# Interface edits in a nanobody designed against a deazaflavin-dependent oxidoreductase

The target was a deazaflavin-dependent oxidoreductase of the nitroreductase family, from Actinomycetes.

Target sequence: MNLLQRAARLVNTVVSPLARSGRLGPMTEIGYVGRRSGREVRLPVAFLPEGDGGVIRVELPDRKTWWRNFTGEGAPLWVRVAGADRPGHGVAVRDGRQVRVDVRFG

Starting nanobody, numbered sequentially: DVQLVESGGGLVQPGGSLRLSCAASGFTFSIIVMSWFRQAPGKEREFIGAIYSRNGSTYYADSEKGRFTISRDNSKNTLYLQMNSLRPEDTAVYYCAAHTLTRGGGGRLRLYWGQGTLVTVSS

Folding the sequences together gives this model.
């Protein structure tokens, strides 16, 4: 196990009770229009509601490409909340080895 | 529920300009994203760009930057595509698309397509 793997395990050990439970929020579906392809994409994510928006934590971000749709100024998306699609704007932020998409509804 | 009608297509000389319009109508809807696509003969439908209705942000396919501009009218129900410096390879059927959310419901966003308008660029 290299230093990066040890550091990652240490961070997971001392992170909040929610992260220790292996849950980052309820699973839901988001959708968006790909900035390069123009195609609708829908996928399941862990979404943690907060204020007038929420946070999507991207699992295994270096192995996935979808969150790059939200880099820079971000892009529109919609999040399925209580059975309905709720439109918003998402901005991807890298925080060390983790990536999140910050969502503002409205 | 939602109807999209493109207009403004036609025959144009190389180097010319053309403005396409897409009028959206319907009884109950909120438009979230409007987009332009095109399909040349024998090719797959190609994304041109999109506009987010709430804040007016635009996004363009990398290959279309510089010559095409997306805008909308004050009502936000009519989408425009300004095409400049047209070339024969721009010959295609141009399509408007809209992702809409039905008013008064907690439904899912739905994708609607227009019928398309033909643009022919030829001397």
């Amino acid at each position: 196990m290299n230093l990066l793997q040890r550091a990652a395990r240490l961070v997971n050990t001392v992170v909040s009770p929610l992260a220790r439970s292996g849950r980052l929020g309820p699973m839901t579906e988001i959708g968006y229009v790909g900035r390069r392809s123009g195609r609708e994409v829908r996928l399941p994510v862990a979404f943690l509601p907060e204020g007038d928006g929420g946070v999507i934590r991207v699992e295994l971000p270096d192995r996935k490409t979808w969150w790059r749709n939200f880099t820079g100024e971000g892009a529109p998306l919609w999040v399925r909340v209580a059975g309905a699609d709720r439109p918003g704007h998402g901005v991807a932020v890298r925080d060390g080895r983790q990536v999140r998409v910050d969502v503002r509804f409205g | 529920d939602v109807q999209l009608v493109e207009s403004g297509g036609g025959l144009v000389q190389p180097g010319g300009s053309l403005r396409l319009s897409c009028a959206a109508s319907g009884f109950t809807f909120s438009i979230i994203v409007m987009s332009w696509f095109r399909q040349a003969p024998g090719k797959e439908r190609e994304f041109i760009g999109a506009i987010y209705s709430r804040n007016g942000s635009t996004y363009y396919a990398d290959s279309e930057k510089g010559r095409f501009t997306i805008s909308r009218d004050n009502s936000k129900n009519t989408l425009y595509l300004q095409m400049n410096s047209l070339r024969p390879e721009d010959t295609a059927v141009y399509y408007c698309a809209a992702h809409t959310l039905t008013r008064g419901g907690g439904g899912r966003l739905r994708l609607y397509w227009g019928q398309g308008t033909l643009v022919t660029v030829s001397s």

All structures and effects on binding were computed rather than measured, reflecting how a structure prediction model judged each interface.

## Variant 1

The predicted outcome of changing histidine 99 to valine in CDR3 was a loss of target engagement. His99 had packed against target Val33 and Trp78 and hydrogen-bonded to Glu40. The variant could not be placed reliably, but the short, branched valine may have reached this surface poorly.

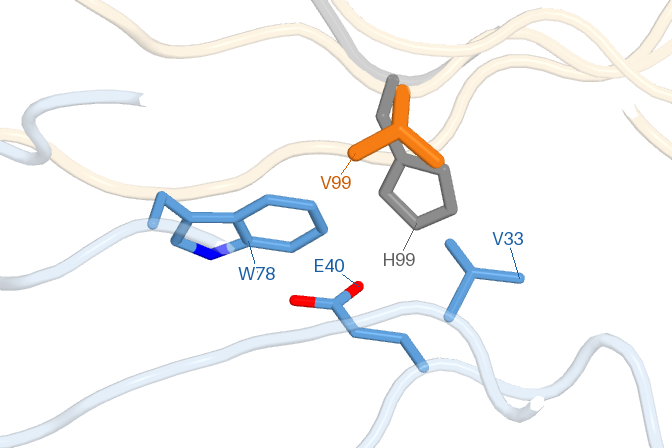
Histidine 99 (gray) to valine (orange), overlaid on the earlier pose, with target Val33, Glu40 and Trp78 (blue). Here and below, any dashes link polar atoms that lie close in one sampled model; the text follows the consensus of the predictions, so the two can differ.

## Variant 2

Three CDR3 edits, arginine 108 to glutamine, leucine 109 to glycine and leucine 111 to asparagine, likely disfavored complex formation. Arg108 had formed a salt bridge with target Glu29, Leu109 had rested against target Trp78 and Asp85, and Leu111 had grazed target Glu40. No dependable pose emerged; losing either the charge pair or the nonpolar packing could have contributed.

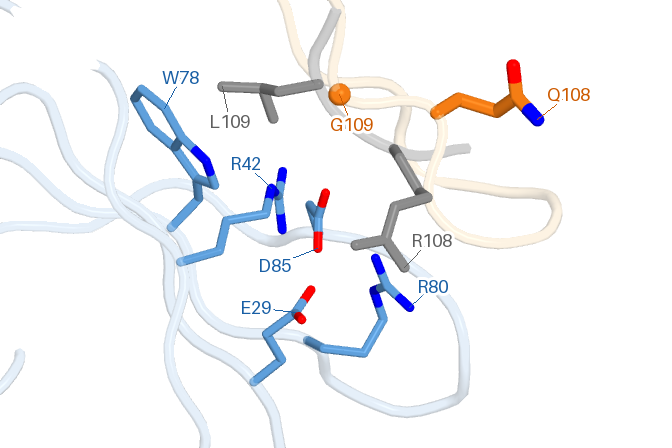
Arginine 108 to glutamine and leucine 109 to glycine, with target Glu29, Trp78 and Asp85.

## Variant 3

Per the model, tyrosine 52 to proline in CDR2 probably impaired recognition of the target. Tyr52 had lain against target Pro76 and hydrogen-bonded to the Gly88 backbone. The new geometry was uncertain, but proline lacks the aromatic ring and may also have distorted the loop.

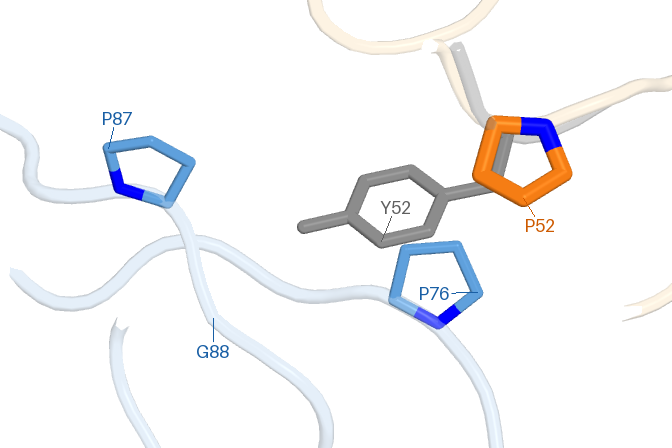
Tyrosine 52 to proline, with target Pro76, Pro87 and Gly88.

## Variant 4

Within CDR3, histidine 99 to arginine, glycine 106 to aspartate and leucine 109 to arginine together disfavored predicted binding. His99 and Leu109 had both contacted target Trp78, while binder Gly106 had skimmed target Gly83 and Ala84. Long, charged side chains may have suited the Trp78 patch poorly, although their placement was unresolved.

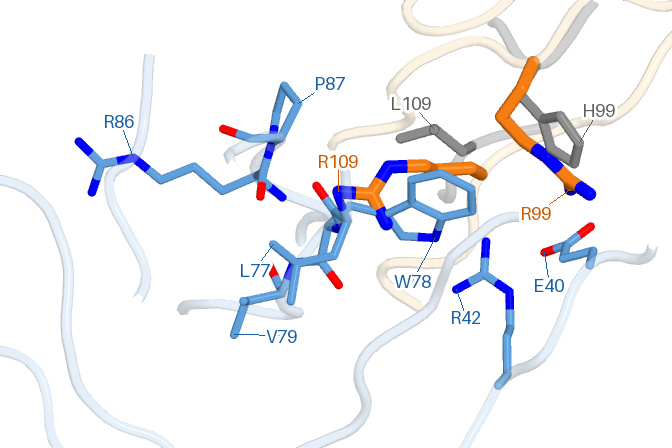
Histidine 99 and leucine 109 to arginine, overlaid on the earlier pose, with target Glu40, Arg42 and Trp78.

## Variant 5

The form combining valine 33 to tyrosine in CDR1 with asparagine 55 to threonine in CDR2 was predicted to perform worse than the incumbent. Binder Val33 had lightly touched target Val33, Pro76 and Trp78, and binder Asn55 had brushed target His89. Crowding by the larger tyrosine was plausible, but there was no reliable structure to support it.

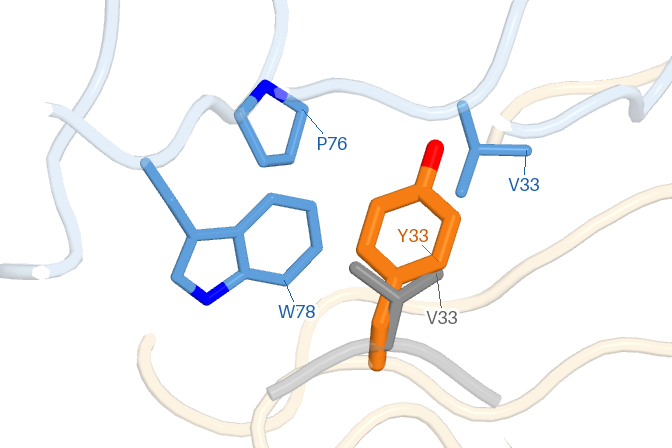
Binder valine 33 to tyrosine, with target Val33, Pro76 and Trp78.

## Variant 6

Applied together, isoleucine 32 to leucine in CDR1 and glycine 106 to lysine in CDR3 were predicted to be about neutral for binding. Leu32 kept the contact with target Pro87 and added Trp78, whereas Lys106 scarcely reached target Ala84. Binder Tyr52 lost its hydrogen bond to target Gly88. The starting design remained the incumbent.

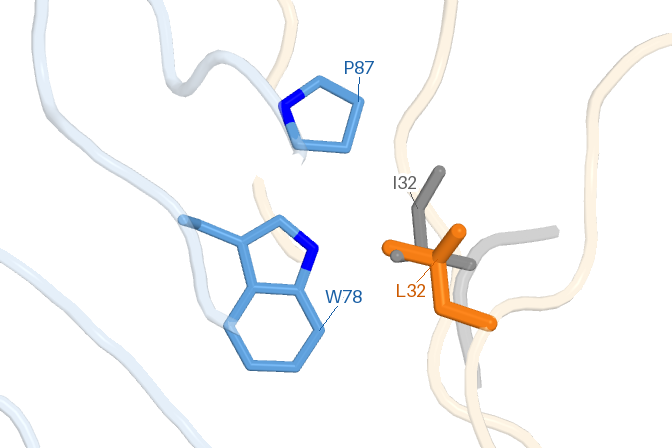
Isoleucine 32 to leucine, with target Trp78 and Pro87.

## Variant 7

The computed outcome of tyrosine 52 to arginine in CDR2 with leucine 111 to valine in CDR3 was weaker engagement. The complex was poorly defined. Because Leu111 had made only marginal contact, removing the aromatic ring from target Pro76 seemed the likelier cause, though neither edit was isolated.

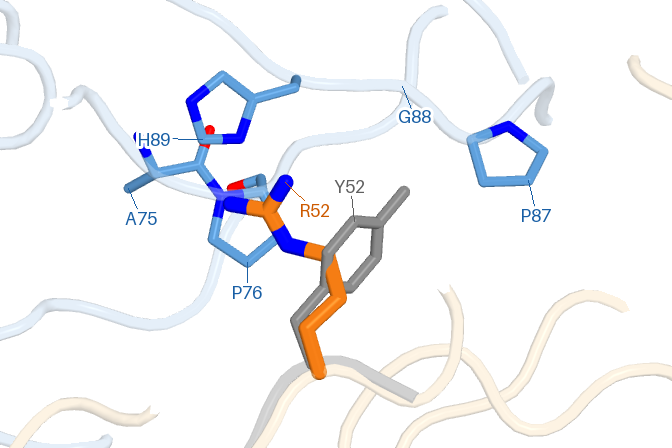
Tyrosine 52 to arginine, overlaid on the earlier pose, with target Pro76, Gly88 and His89.

## Variant 8

Tyrosine 52 to lysine in CDR2, with leucine 101 to phenylalanine and glycine 106 to tyrosine in CDR3, likely disfavored complex formation in the model. The edits again removed the ring beside target Pro76, and enlarged residues that had just reached target Pro87 and Ala84. Without a trustworthy pose, lost packing could not be distinguished from crowding.

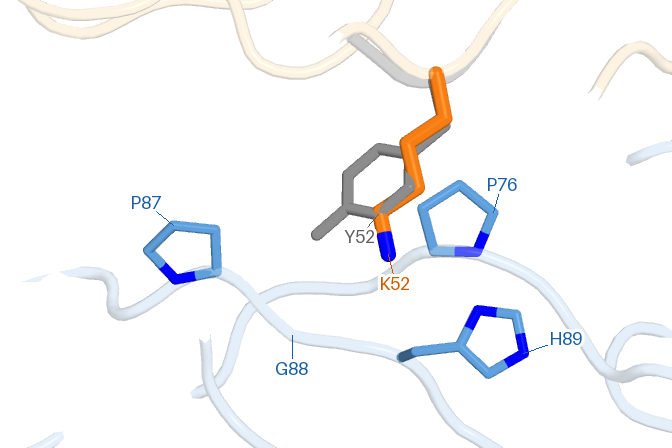
Tyrosine 52 to lysine, overlaid on the earlier pose, with target Pro76, Gly88 and His89.

## Variant 9

Per the model, glycine 104 to serine in CDR3 probably enhanced recognition, and this variant became the incumbent. Neither residue contacted the target consistently. Binder Tyr52 gained packing against target Ala75 and lost its hydrogen bond to Gly88. These contacts did not clearly explain the gain; serine may have restrained the glycine-rich loop.

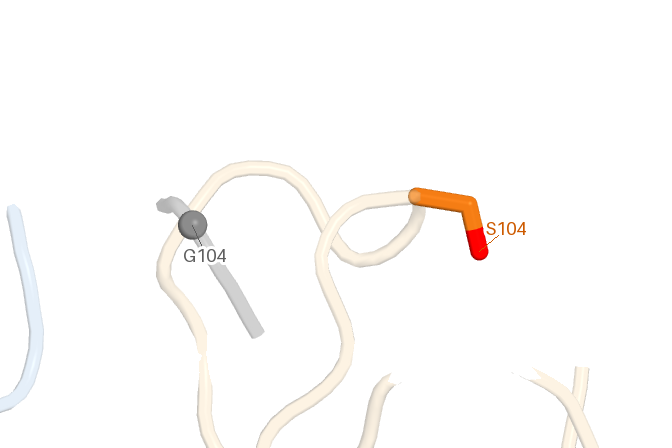
Glycine 104 to serine, with the old binder overlaid on the new pose and no target residue close enough to draw.

## Variant 10

Tyrosine 59 to arginine in CDR2 with arginine 108 to serine in CDR3 strongly disfavored predicted binding. In the incumbent, Tyr59 had packed against target Arg35, while Arg108 had only grazed target Arg80 and Asp85. The variant's pose was uncertain, but replacing an aromatic partner of Arg35 with a like charge may have been costly.

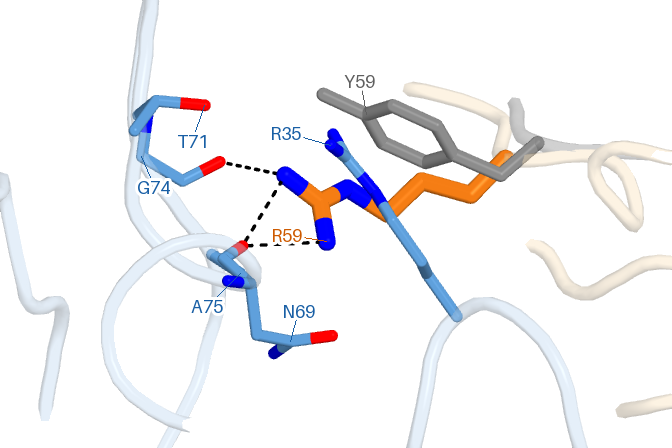
Tyrosine 59 to arginine, with target Arg35, Gly74 and Ala75.

## Variant 11

The form carrying arginine 54 to serine in CDR2, plus glycine 105 to glutamate and leucine 109 to valine in CDR3, was predicted to outperform the incumbent and replaced it. Ser54 hydrogen-bonded to target His89, where arginine had only packed. Val109 preserved the packing against target Trp78 and Asp85 and the backbone hydrogen bonds to Arg42 and Asp85. Binder Glu105 made no persistent contact. This comparison alone could not apportion the gain.

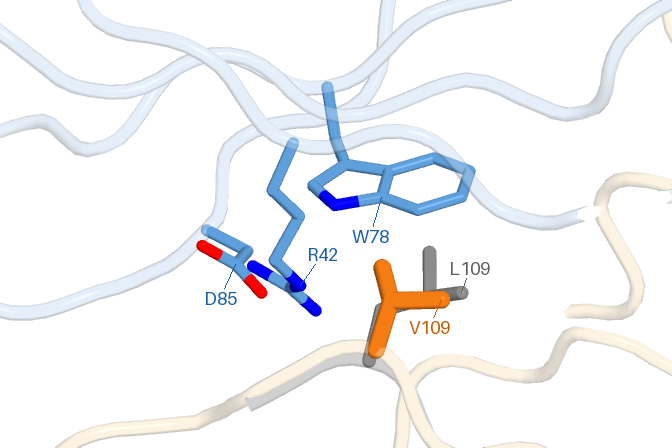
Leucine 109 to valine, with target Arg42, Trp78 and Asp85.

## Variant 12

Applied to this binder, phenylalanine 29 to serine in CDR1 was predicted to be roughly neutral for binding and was not retained. Neither side chain engaged the target steadily, which probably explained the tolerance for so different a residue.

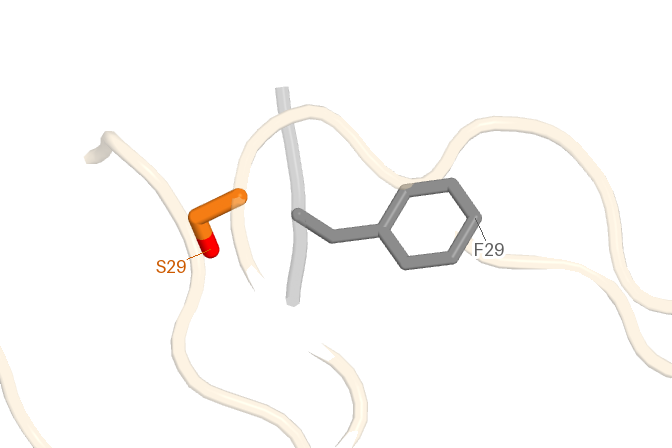
Phenylalanine 29 to serine, with no target residue close enough to draw.

## Variant 13

The predicted outcome of serine 54 to asparagine and tyrosine 59 to glutamate in CDR2, with glycine 106 to aspartate in CDR3, was a large loss of engagement. The edits replaced the hydrogen-bond partner of target His89 and the ring against target Arg35, and no credible pose resulted. Glutamate could in principle pair with arginine, but may have been a poor substitute for a flat packing surface.

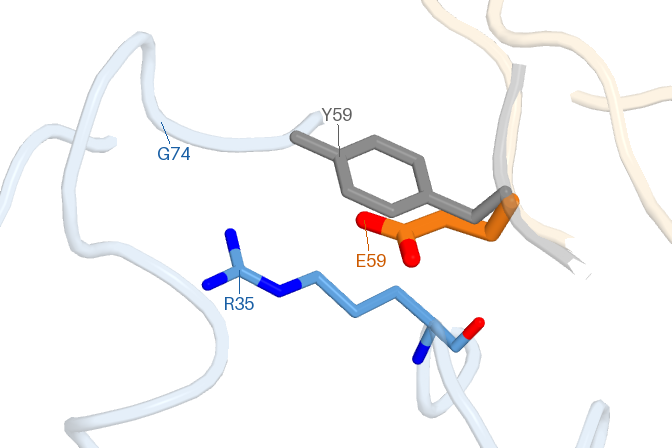
Tyrosine 59 to glutamate, overlaid on the earlier pose, with target Arg35 and Gly74.

## Variant 14

Asparagine 55 to histidine and tyrosine 59 to glutamate, both in CDR2, were expected to disfavor complex formation strongly. Asn55 had barely reached target Glu73 and His89, so suspicion again fell on lost packing against target Arg35. The new contacts were unresolved, however, and histidine may have contributed.

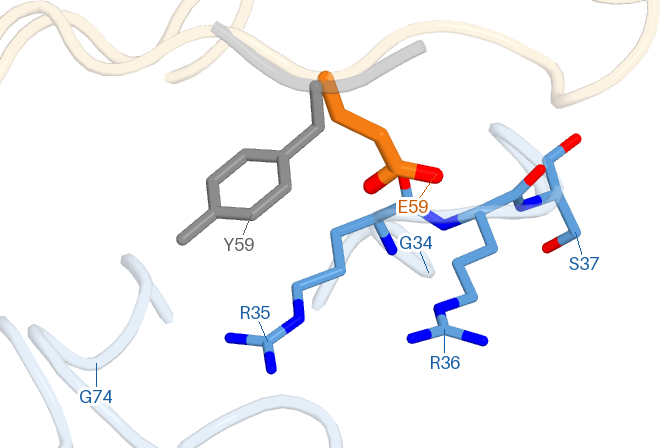
Tyrosine 59 to glutamate, overlaid on the earlier pose, with target Arg35, Arg36 and Gly74.

## Variant 15

Per the model, reverting valine 109 to leucine in CDR3 probably impaired recognition severely. Leucine still met target Trp78 and kept the backbone hydrogen bond to Asp85, but lost the Asp85 packing and the backbone bond to Arg42. This isolated a benefit of valine in the incumbent. Leucine had made all these contacts before variant 11, so the advantage of the compact side chain may have depended on the accompanying edits.

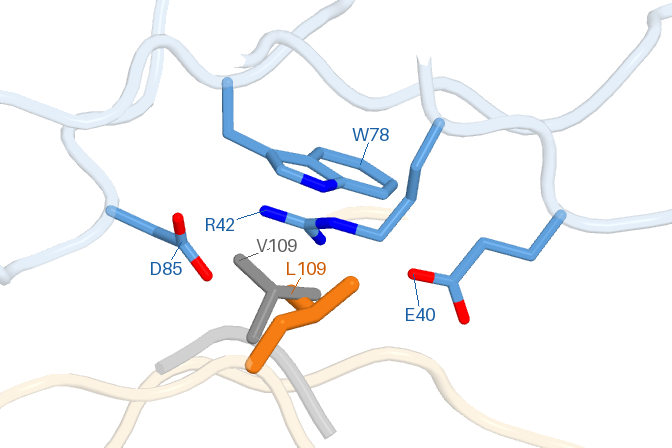
Valine 109 to leucine, with target Glu40, Arg42, Trp78 and Asp85.

## Variant 16

Tyrosine 52 to isoleucine and tyrosine 59 to aspartate in CDR2, with valine 109 to glycine in CDR3, strongly disfavored modelled binding. The replaced side chains had packed against target Ala75 and Pro76, Arg35, and Trp78 and Asp85, respectively. Stripping surface from several patches at once plausibly explained why no convincing pose was found.

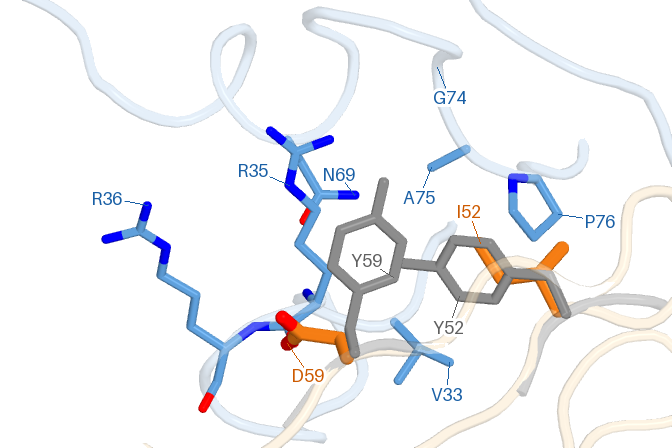
Tyrosine 52 to isoleucine and tyrosine 59 to aspartate, overlaid on the earlier pose, with target Arg35, Ala75 and Pro76.

## Variant 17

The form with leucine 101 to glutamate and arginine 108 to tyrosine, both in CDR3, was predicted to perform far worse than the incumbent. Leu101 had covered target Pro87, and Arg108 had sat near the like charge of target Arg42. Any relief of that repulsion may have been outweighed by placing a carboxylate near target Pro87 and Asp85, although the new arrangement was uncertain.

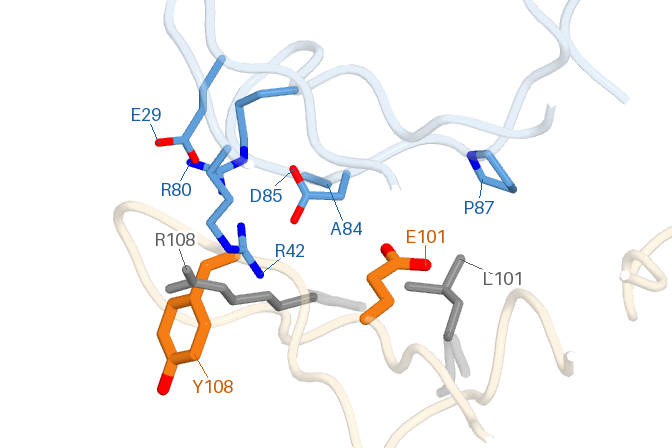
Leucine 101 to glutamate and arginine 108 to tyrosine, with target Glu29, Arg42, Asp85 and Pro87.

## Variant 18

Applied together in CDR3, histidine 99 to leucine and arginine 110 to lysine were predicted to benefit binding, and both were retained. Leu99 kept the packing against target Trp78 but gave up the Val33 and Glu40 contacts, including the hydrogen bond. Binder Lys110, like arginine, made no steady contact, while framework Trp113 gained packing against target Gly38. Leucine may have offered nonpolar reach that valine lacked in variant 1, but the two edits were not separated.

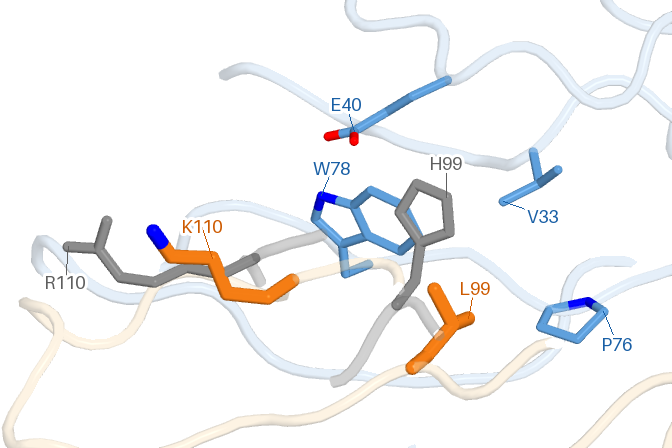
Histidine 99 to leucine and arginine 110 to lysine, with target Val33, Glu40, Pro76 and Trp78.

## Final design and target preferences

Variant 18 was the best overall and was predicted to bind far better than the starting design. It carried Ser54, Leu99, Ser104, Glu105, Val109 and Lys110.

Final sequence: DVQLVESGGGLVQPGGSLRLSCAASGFTFSIIVMSWFRQAPGKEREFIGAIYSSNGSTYYADSEKGRFTISRDNSKNTLYLQMNSLRPEDTAVYYCAALTLTRSEGGRVKLYWGQGTLVTVSS

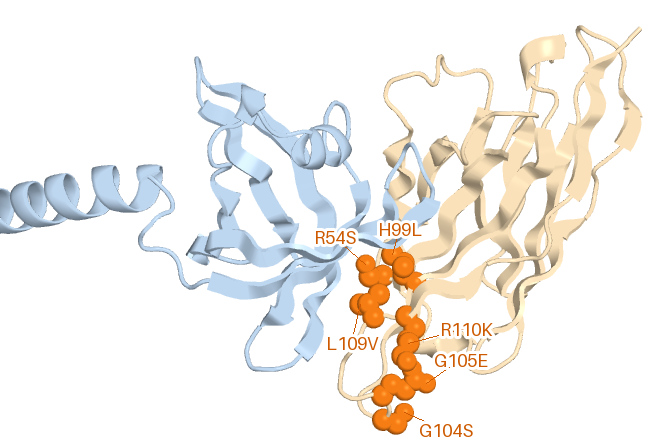
The final complex, with the target pale blue, the binder pale orange and side chains differing from the start as orange spheres.

The predictions favored tyrosine at binder positions 52 and 59. In the final model, Tyr52 packed against target Pro76 and His89 and hydrogen-bonded to Gly88 and His89. Tyr59 had shifted from target Arg35 to Glu73 and His89, with a hydrogen bond to Arg104. A small polar residue suited position 54, where serine now bonded to the backbone of target Gly106.

They also favored aliphatic side chains on the target's nonpolar surface: Leu99 and Val109 against Trp78, and Ile32 and Leu101 against Pro87. Binder Gly107 and Val109 made backbone hydrogen bonds to target Asp85, and binder Arg108 paired with target Glu29 despite nearby arginines. Framework Phe37, Glu44, Arg45, Phe47 and Trp113 engaged the target stretch from Val33 to Arg39.

The predictions argued against proline at 52, valine at 99 and, in the later background, leucine at 109. Charged residues at 52, 59, 99 or 101, and glycine or arginine at 109, also appeared unfavorable, although each was tested only alongside other edits.